# Fitting a nanobody to a DUF2442 domain

The site on this DUF2442 domain-containing protein from a Verrucomicrobiota bacterium mixes acidic side chains with oily ones. Covering the oily groups is favorable, but stripping water from a carboxylate is costly unless a polar partner replaces it. A nanobody has to manage both on one surface.

Target sequence: MKAVQTDYLEVTRPEYVADYKIRVGFNDGTVRLVDFGPFLSKARNPDTTDYRDLQKFKTFRVENGDLIWGDFQMIFPTTDLYKGEI

Starting nanobody: QVQLVESGGGLVQAGDSLTLSCAASGRTDSIFLMGWFRQHPGKEREFVASIIWVRGSRYYADSVKGRFTISRDDVKNMVYLQMNSLKPEDTAVYYCAAGPPSNRALSPHGDAYWGQGTQVTVSS

Predicted starting complex, target first:
């Protein structure tokens, strides 16, 4: 059964894999391999294009169930991460 | 388009409290993230607080943690910033911002929607 109440969906464990790919664990036990490369290649906002630098990209963190970079310069809805629609 | 209108700014004394309001109108169904930034004279806008619309997660800059609280009213499409224990260092123009889902980012340099700003002045 794959039904999830998206209002409470939380990132619990992110793991950098390679390139711009992060293995993202969620509070329902689901794991998704998310590729941020396409988003970053098309981004035009300097606050997000900075994260094309892999050392900066690797500085992601989880706060309160959200996957975050910097002072919220780059953040994705948890449901979009879950669906792979970034 | 989304329009944002801030209100509630003013002149207060150190230690006072103040509540800022931000009314969102237009295509508000596209908002995923709202927040507050502030701009001190001669400086770039800096992050103050944000709220993820659906999840309700709230985030604060270190300089305001414990003193400021962000909240929302889903029915009225309002976001509030309760500011307690105000300091002269909090003097700035405060801007409401909203991040559209397609950009995924709330950024002072990006395509976020911005209000016109409201002045908060804290005298010692």
């Amino acid at each position: 059964m794959k039904a999830v109440q998206t209002d409470y969906l939380e990132v619990t464990r992110p793991e950098y894999v390679a390139d711009y790919k992060i293995r993202v664990g969620f509070n329902d036990g689901t794991v998704r391999l998310v590729d941020f490369g396409p988003f970053l290649s098309k981004a035009r906002n300097p606050d997000t294009t900075d994260y094309r630098d892999l050392q900066k990209f690797k500085t992601f963190r989880v706060e309160n169930g959200d996957l975050i970079w910097g002072d919220f310069q780059m953040i994705f809805p948890t449901t979009d991460l879950y669906k792979g629609e970034i | 388009q989304v329009q944002l209108v801030e209100s509630g700014g003013g002149l207060v004394q150190a230690g006072d409290s103040l509540t800022l309001s931000c009314a969102a109108s237009g295509r508000t169904d596209s908002i995923f993230l709202m927040g507050w930034f502030r701009q001190h004279p001669g400086k770039e806008r800096e992050f103050v607080a944000s709220i993820i619309w659906v999840r309700g997660s709230r985030y604060y800059a270190d300089s305001v943690k414990g003193r400021f609280t962000i909240s929302r009213d889903d029915v009225k499409n309002m976001v509030y910033l309760q500011m307690n224990s105000l300091k002269p260092e909090d003097t700035a123009v405060y801007y409401c911002a909203a991040g559209p889902p397609s950009n995924r980012a709330l950024s002072p340099h990006g395509d976020a929607y911005w209000g016109q700003g409201t002045q908060v002045t804290v005298s010692s």

All structures here are computed, and the verdicts come from predicted interface quality rather than measured affinity. Numbering is sequential along each chain, not by an antibody scheme. Mutations are always in the binder, and each variant is built from and compared with the working design, the best so far.

## Variant 1

Problem: What does R55Y/Y59L do in CDR2?

Solution: The variant ranks lower and is dropped. In the working design, binder R55 forms a salt bridge with target D66 and hydrogen bonds to the backbone of L9 and N64. Binder Y59 hydrogen bonds to target D66 and the E63 backbone while lying against I68 and F72. The variant cannot be placed reliably, and either mutation could be responsible.

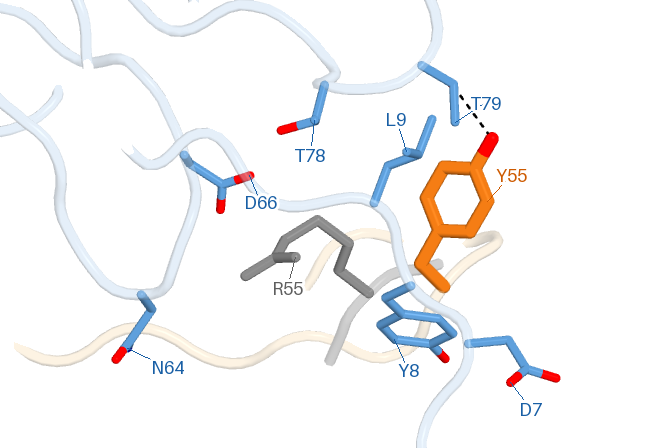
R55Y near target L9, N64 and D66, with the old side chain gray, the new one orange and target residues blue. Dashes in these pictures mark polar contacts in a single prediction; a bond that most other predictions lack is treated as absent in the text.

## Variant 2

Problem: How does Y59S fare alone?

Solution: It is a poorer predicted binder, with no dependable pose, and Y59 stays. Serine keeps a hydroxyl but lacks the ring, so it probably can neither reach the same polar partners nor cover target I68 and F72.

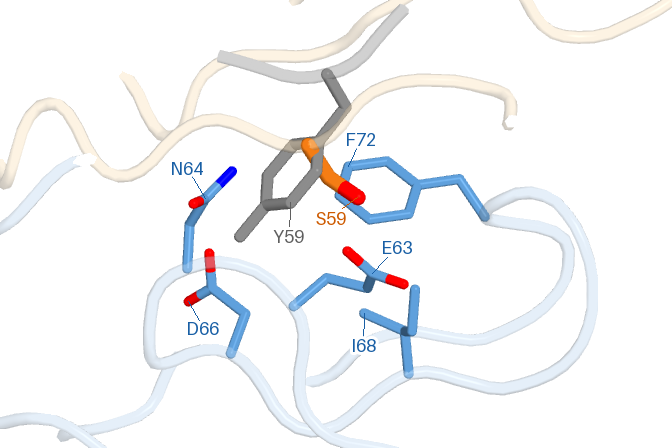
Y59S beside target E63, D66, I68 and F72.

## Variant 3

Problem: What follows from P101R/R104Y/L106F in CDR3?

Solution: The predicted effect is positive, and this becomes the working design. Binder Y104 keeps arginine's contacts with target F39, F76 and P77 and the backbone of I75 and E85. It adds I86 and trades the D80 salt bridge for a hydrogen bond.

Binder R101 now supplies a salt bridge to target D80, where proline made no lasting contact. Binder F106 forms a backbone hydrogen bond with target F72, which leucine only grazed. Aromatic packing with charge pairing preserved plausibly helps, but the credit cannot be divided.

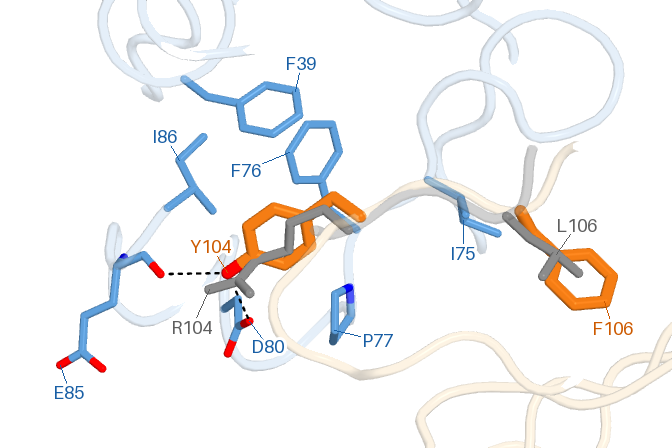
R104Y and L106F with target F39, I75, F76, P77, D80 and I86.

## Variant 4

Problem: How does S57N/R58F/Y104L, spanning CDR2 and CDR3, compare?

Solution: It brings a large predicted loss and is discarded. Binder S57 hydrogen bonds to target D66, whereas R58 only brushes N64. Leucine at 104 cannot reproduce tyrosine's hydrogen bond to target D80, but without a trustworthy pose the cause stays open.

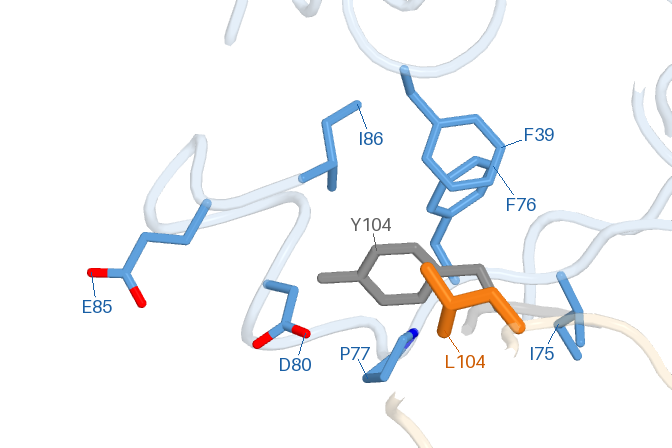
Y104L among target F39, F76, P77 and D80.

## Variant 5

Problem: What happens in the same loops with W53T/Y59T/Y104K?

Solution: The variant ranks far lower, so nothing carries forward. Binder W53 has no persistent target contact here, while both tyrosines have extensive ones. Lysine could in principle pair with target D80, yet no reliable complex emerges. Losing both rings is a plausible cause.

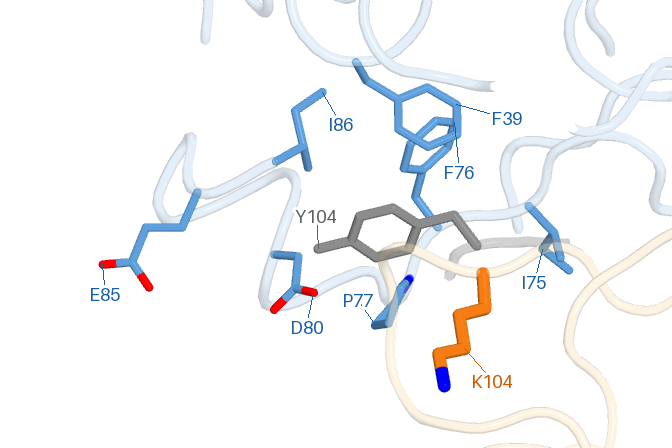
Y104K overlaid on the earlier design's pose, near target F39, F76 and D80.

## Variant 6

Problem: What is the effect of F32Y/V54L/Y59W in CDR1 and CDR2?

Solution: It is expected to reduce affinity sharply and is set aside. Binder F32 rests on target I75, F76 and P77, and V54 touches D7. Each replacement is larger, and W59 lacks the hydroxyl. Crowding or lost hydrogen bonds may contribute, though the pose is too uncertain to tell.

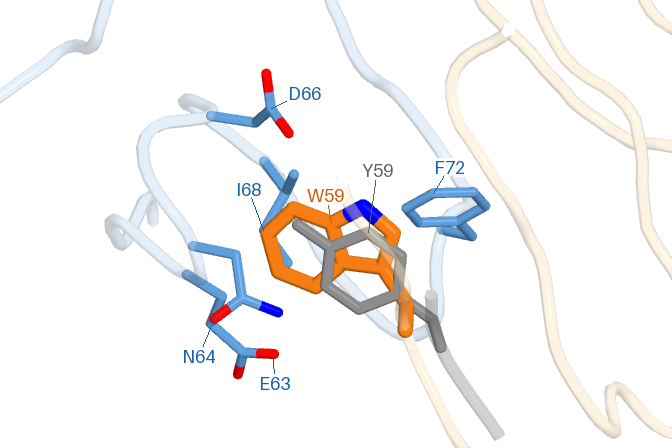
Y59W beside target E63, D66, I68 and F72.

## Variant 7

Problem: What does H109R do in CDR3?

Solution: The ranking is essentially unchanged, and histidine stays. Binder H109 touches and hydrogen bonds to target D47. Arginine keeps the touch but loses the bond, and its charge forms no salt bridge in this model.

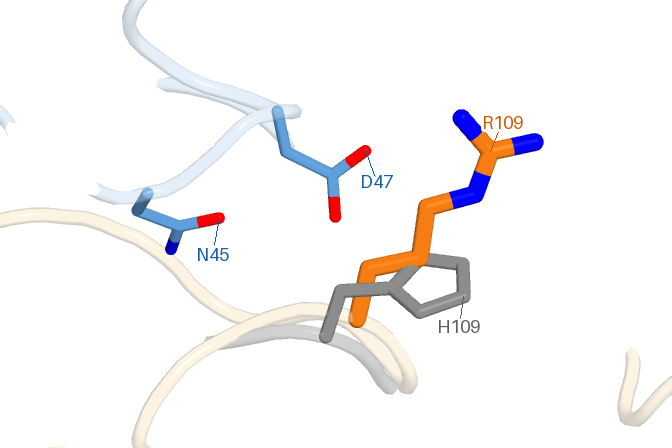
H109R near target N45 and D47.

## Variant 8

Problem: How does Y59F/G110E, in CDR2 and CDR3, fare?

Solution: The predicted effect is negative, and neither mutation is kept. Binder F59 retains the ring but lacks the hydroxyl to bond with target D66. Binder G110 only skims target N45, and glutamate would add negative charge near an acidic region. Either might explain why no convincing pose appears.

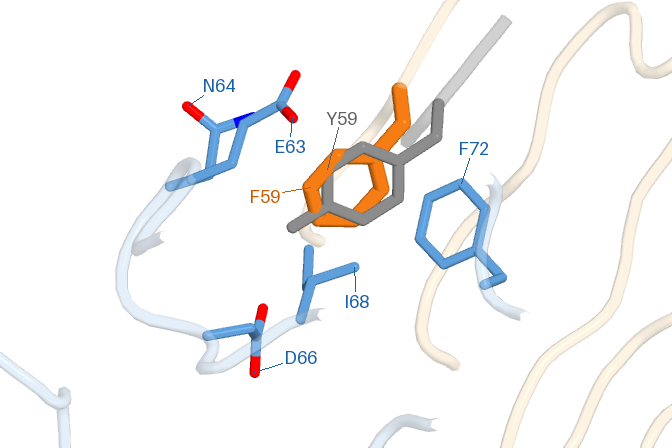
Y59F with target E63, D66, I68 and F72.

## Variant 9

Problem: What does V54E do in CDR2?

Solution: It gives a predicted gain and joins the working design. Binder V54 lay against target D7, while glutamate instead contacts and hydrogen bonds to T79. A polar partner probably suits this spot better, even though binder F32 loses touch with target F76.

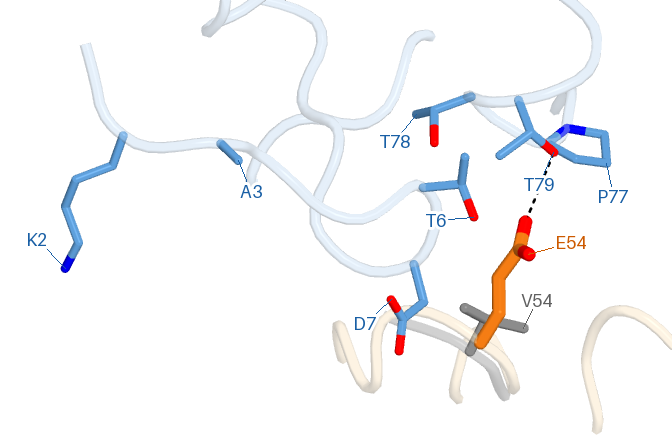
V54E near target D7, T78 and T79.

## Variant 10

Problem: How does A105S in CDR3 compare?

Solution: The predicted effect is neutral, so alanine remains. Binder A105 lightly touches target N45, T48 and Q73, and serine adds hydrogen bonds to N45 and the Q73 backbone. Binder F106 gains packing with target F72, but H109 loses a hydrogen bond to D47. These changes may cancel.

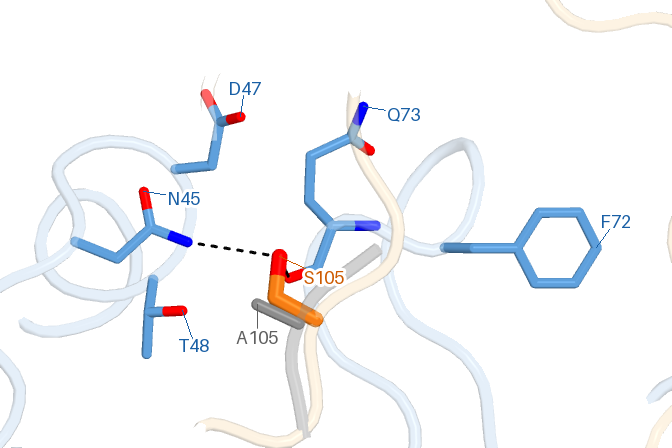
A105S among target N45, T48 and Q73.

## Variant 11

Problem: What comes of Y59N/Y104W/G110H in CDR2 and CDR3?

Solution: This is a much poorer predicted binder and is dropped. Binder N59 offers no ring to target I68 and F72, W104 puts extra bulk where tyrosine bonds to D80, and H110 adds a side chain near N45. With no credible pose, these suspects cannot be separated.

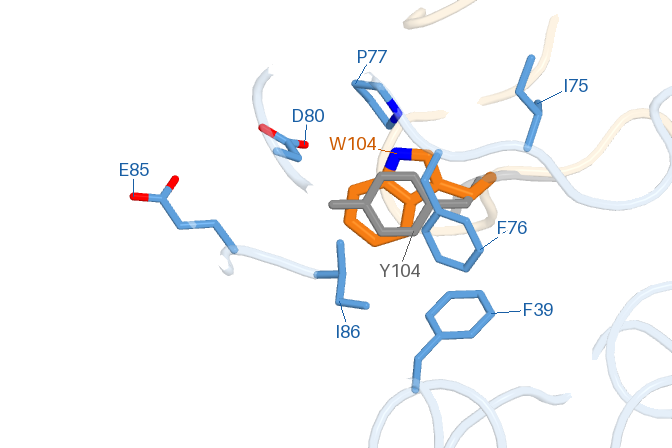
Y104W with target F39, F76, P77 and D80.

## Variant 12

Problem: What does P100G do in CDR3?

Solution: It ranks higher and is carried forward. Neither proline nor glycine keeps up a target contact. Elsewhere, binder L33 gains contact with target F72, framework F47 with D71, and I52 with D66, while R55 leaves T78. A more flexible loop may let the binder settle differently.

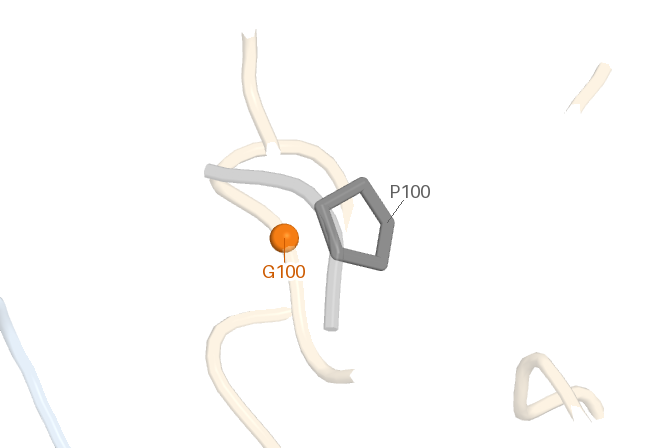
P100G, with no target residue close enough to be drawn.

## Variant 13

Problem: How does E54I/Y104R, in CDR2 and CDR3, fare?

Solution: The predicted loss is large, and both mutations are discarded. Binder I54 gives up glutamate's hydrogen bonds to the target T78 and T79 backbone and lies against D7. Binder R104 regains its salt bridge to target D80 but loses P77, while R101 stops packing against D80. The arginines may compete, although the mutation at 54 could matter as much.

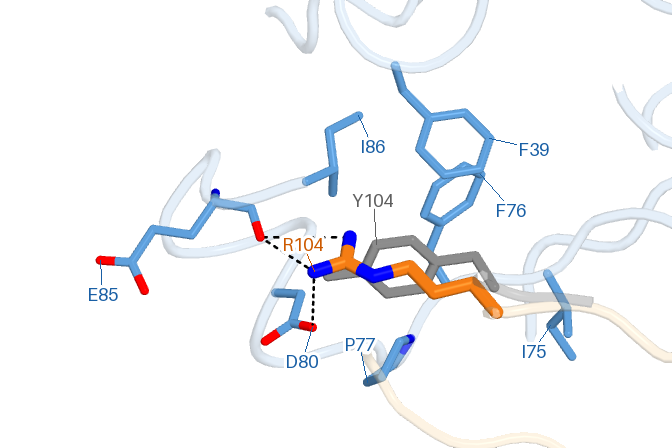
Y104R among target F39, F76, P77 and D80.

## Variant 14

Problem: What follows from S107R in CDR3?

Solution: It ranks about level, and serine stays. Binder S107 hydrogen bonds to target N45 and D47, whereas arginine merely grazes N45. Binder H109 also loses its hold on D47. The contacts do not explain why this costs so little.

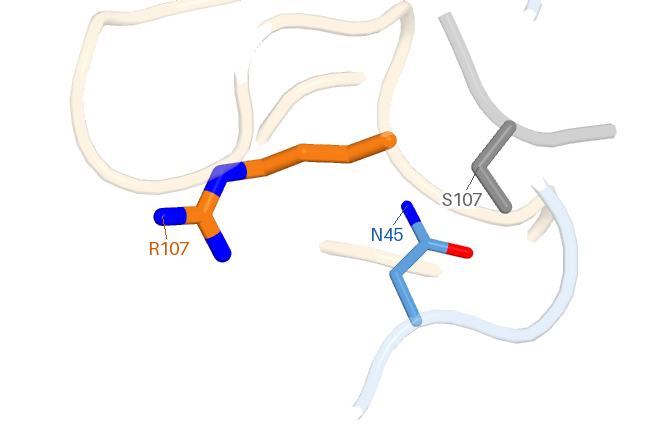
S107R near target N45, with the old binder overlaid on the new pose.

## Variant 15

Problem: What is the effect of I52L/R55S/Y104R in CDR2 and CDR3?

Solution: It is expected to reduce affinity greatly and is not kept. Binder L52 preserves isoleucine's contacts with target D66 and I75. Binder S55 loses arginine's salt bridges to target E10 and D66 and its bond to the N64 backbone. Binder R104 pairs with target D80 but loses P77, I86 and the E85 backbone. Positions 55 and 104 are the likelier causes.

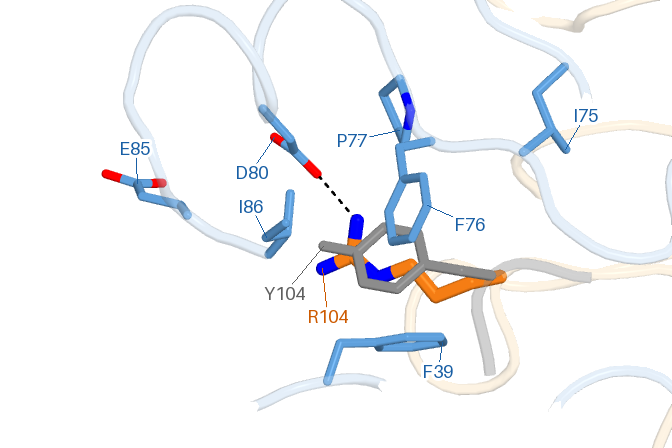
Y104R with target F39, P77, D80 and I86.

## Variant 16

Problem: What does G99A/H109R do in CDR3?

Solution: The variant is a better predicted binder and becomes the working design. Binder H109 already bonded to target D47, but R109 forms salt bridges with both D47 and D50 and hydrogen bonds to the P46 backbone. Binder S107 releases D47, and position 99 stays clear of the target.

H109R alone was neutral in variant 7, before V54E and P100G. Those mutations or A99 may help position the arginine, so it cannot take sole credit.

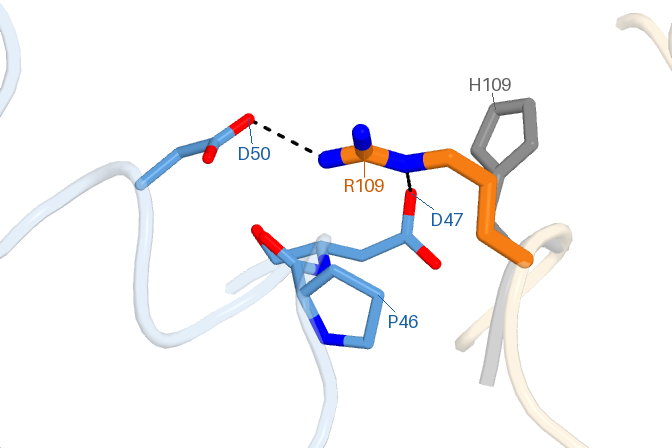
H109R beside target P46, D47 and D50.

## Variant 17

Problem: How does N103S/F106Y/P108A in CDR3 compare?

Solution: It ranks lower and is set aside. Binder Y106 still touches target F72 but loses the backbone hydrogen bond. Binder A108 retains little of proline's contact with target D47, and position 103 remains peripheral. Binder L33, A105 and R109 also lose contacts, suggesting a shifted loop.

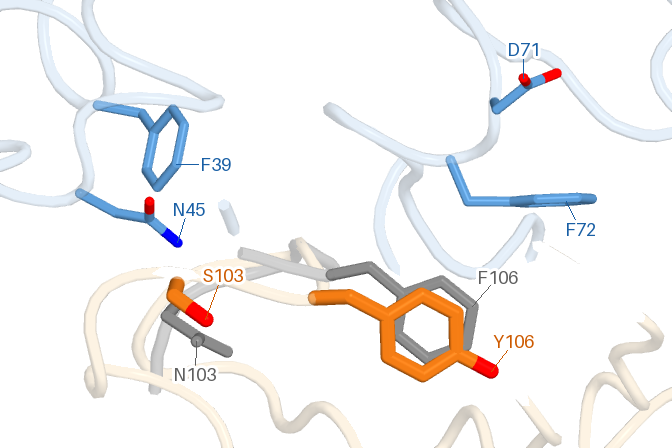
F106Y and N103S with target F39, N45, D71 and F72.

## Variant 18

Problem: What happens with M34Y/W53L in CDR1 and CDR2?

Solution: Predicted binding hardly changes, and the working design stands. Binder M34 and W53 both touch target M1, and neither replacement does. Binder I31 and N77 also let go of M1, and E54 leaves V4. The target's N-terminus therefore seems to contribute little.

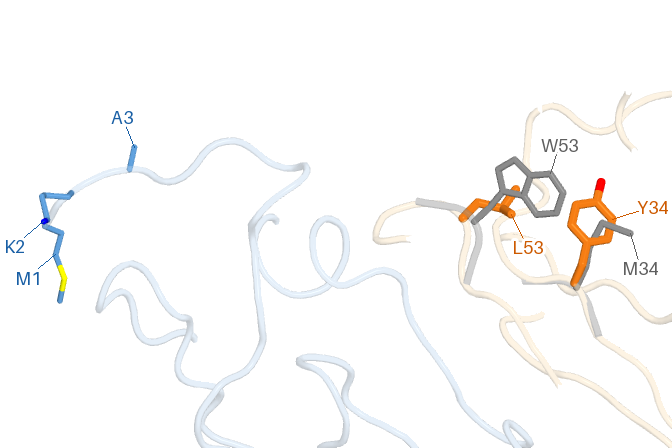
W53L and M34Y near target M1, K2 and A3.

## What this target wants

The best design is variant 16, carrying V54E/G99A/P100G/P101R/R104Y/L106F/H109R. It ranks far higher than the start, and its predicted interface is confident.

Final nanobody: QVQLVESGGGLVQAGDSLTLSCAASGRTDSIFLMGWFRQHPGKEREFVASIIWERGSRYYADSVKGRFTISRDDVKNMVYLQMNSLKPEDTAVYYCAAAGRSNYAFSPRGDAYWGQGTQVTVSS

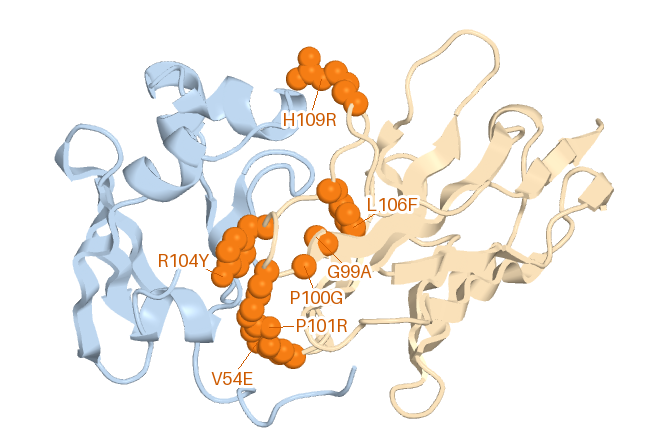
The final complex, with the target pale blue, the binder pale orange and side chains that differ from the start as orange spheres.

In CDR2, the predictions favor hydrogen-bond donors around target D66: arginine at binder position 55, serine at 57 and tyrosine at 59, whose ring also covers I68 and F72. Every variant replacing Y59 ranks lower, although only Y59S isolates that position. Glutamate is preferred to valine at 54, but its T79 contact does not persist in the final model.

In CDR3, they favor tyrosine at 104, which spans target F39, F76, P77 and I86 and bonds to D80. Phenylalanine at 106 meets target F72, and arginines at 101 and 109 pair with D80 and with D47 and D50, respectively. These residues were all adopted in combinations. Small residues at 99 and 100 may help shape the loop, while binder F32 in CDR1 supplies oily contact with target I75 and P77.

The predictions argue against replacing either tyrosine or removing R55, with the caution that positions 55 and 104 are never changed alone. They show no benefit from adding a charge that finds no partner, and little reason to pursue the target's N-terminus.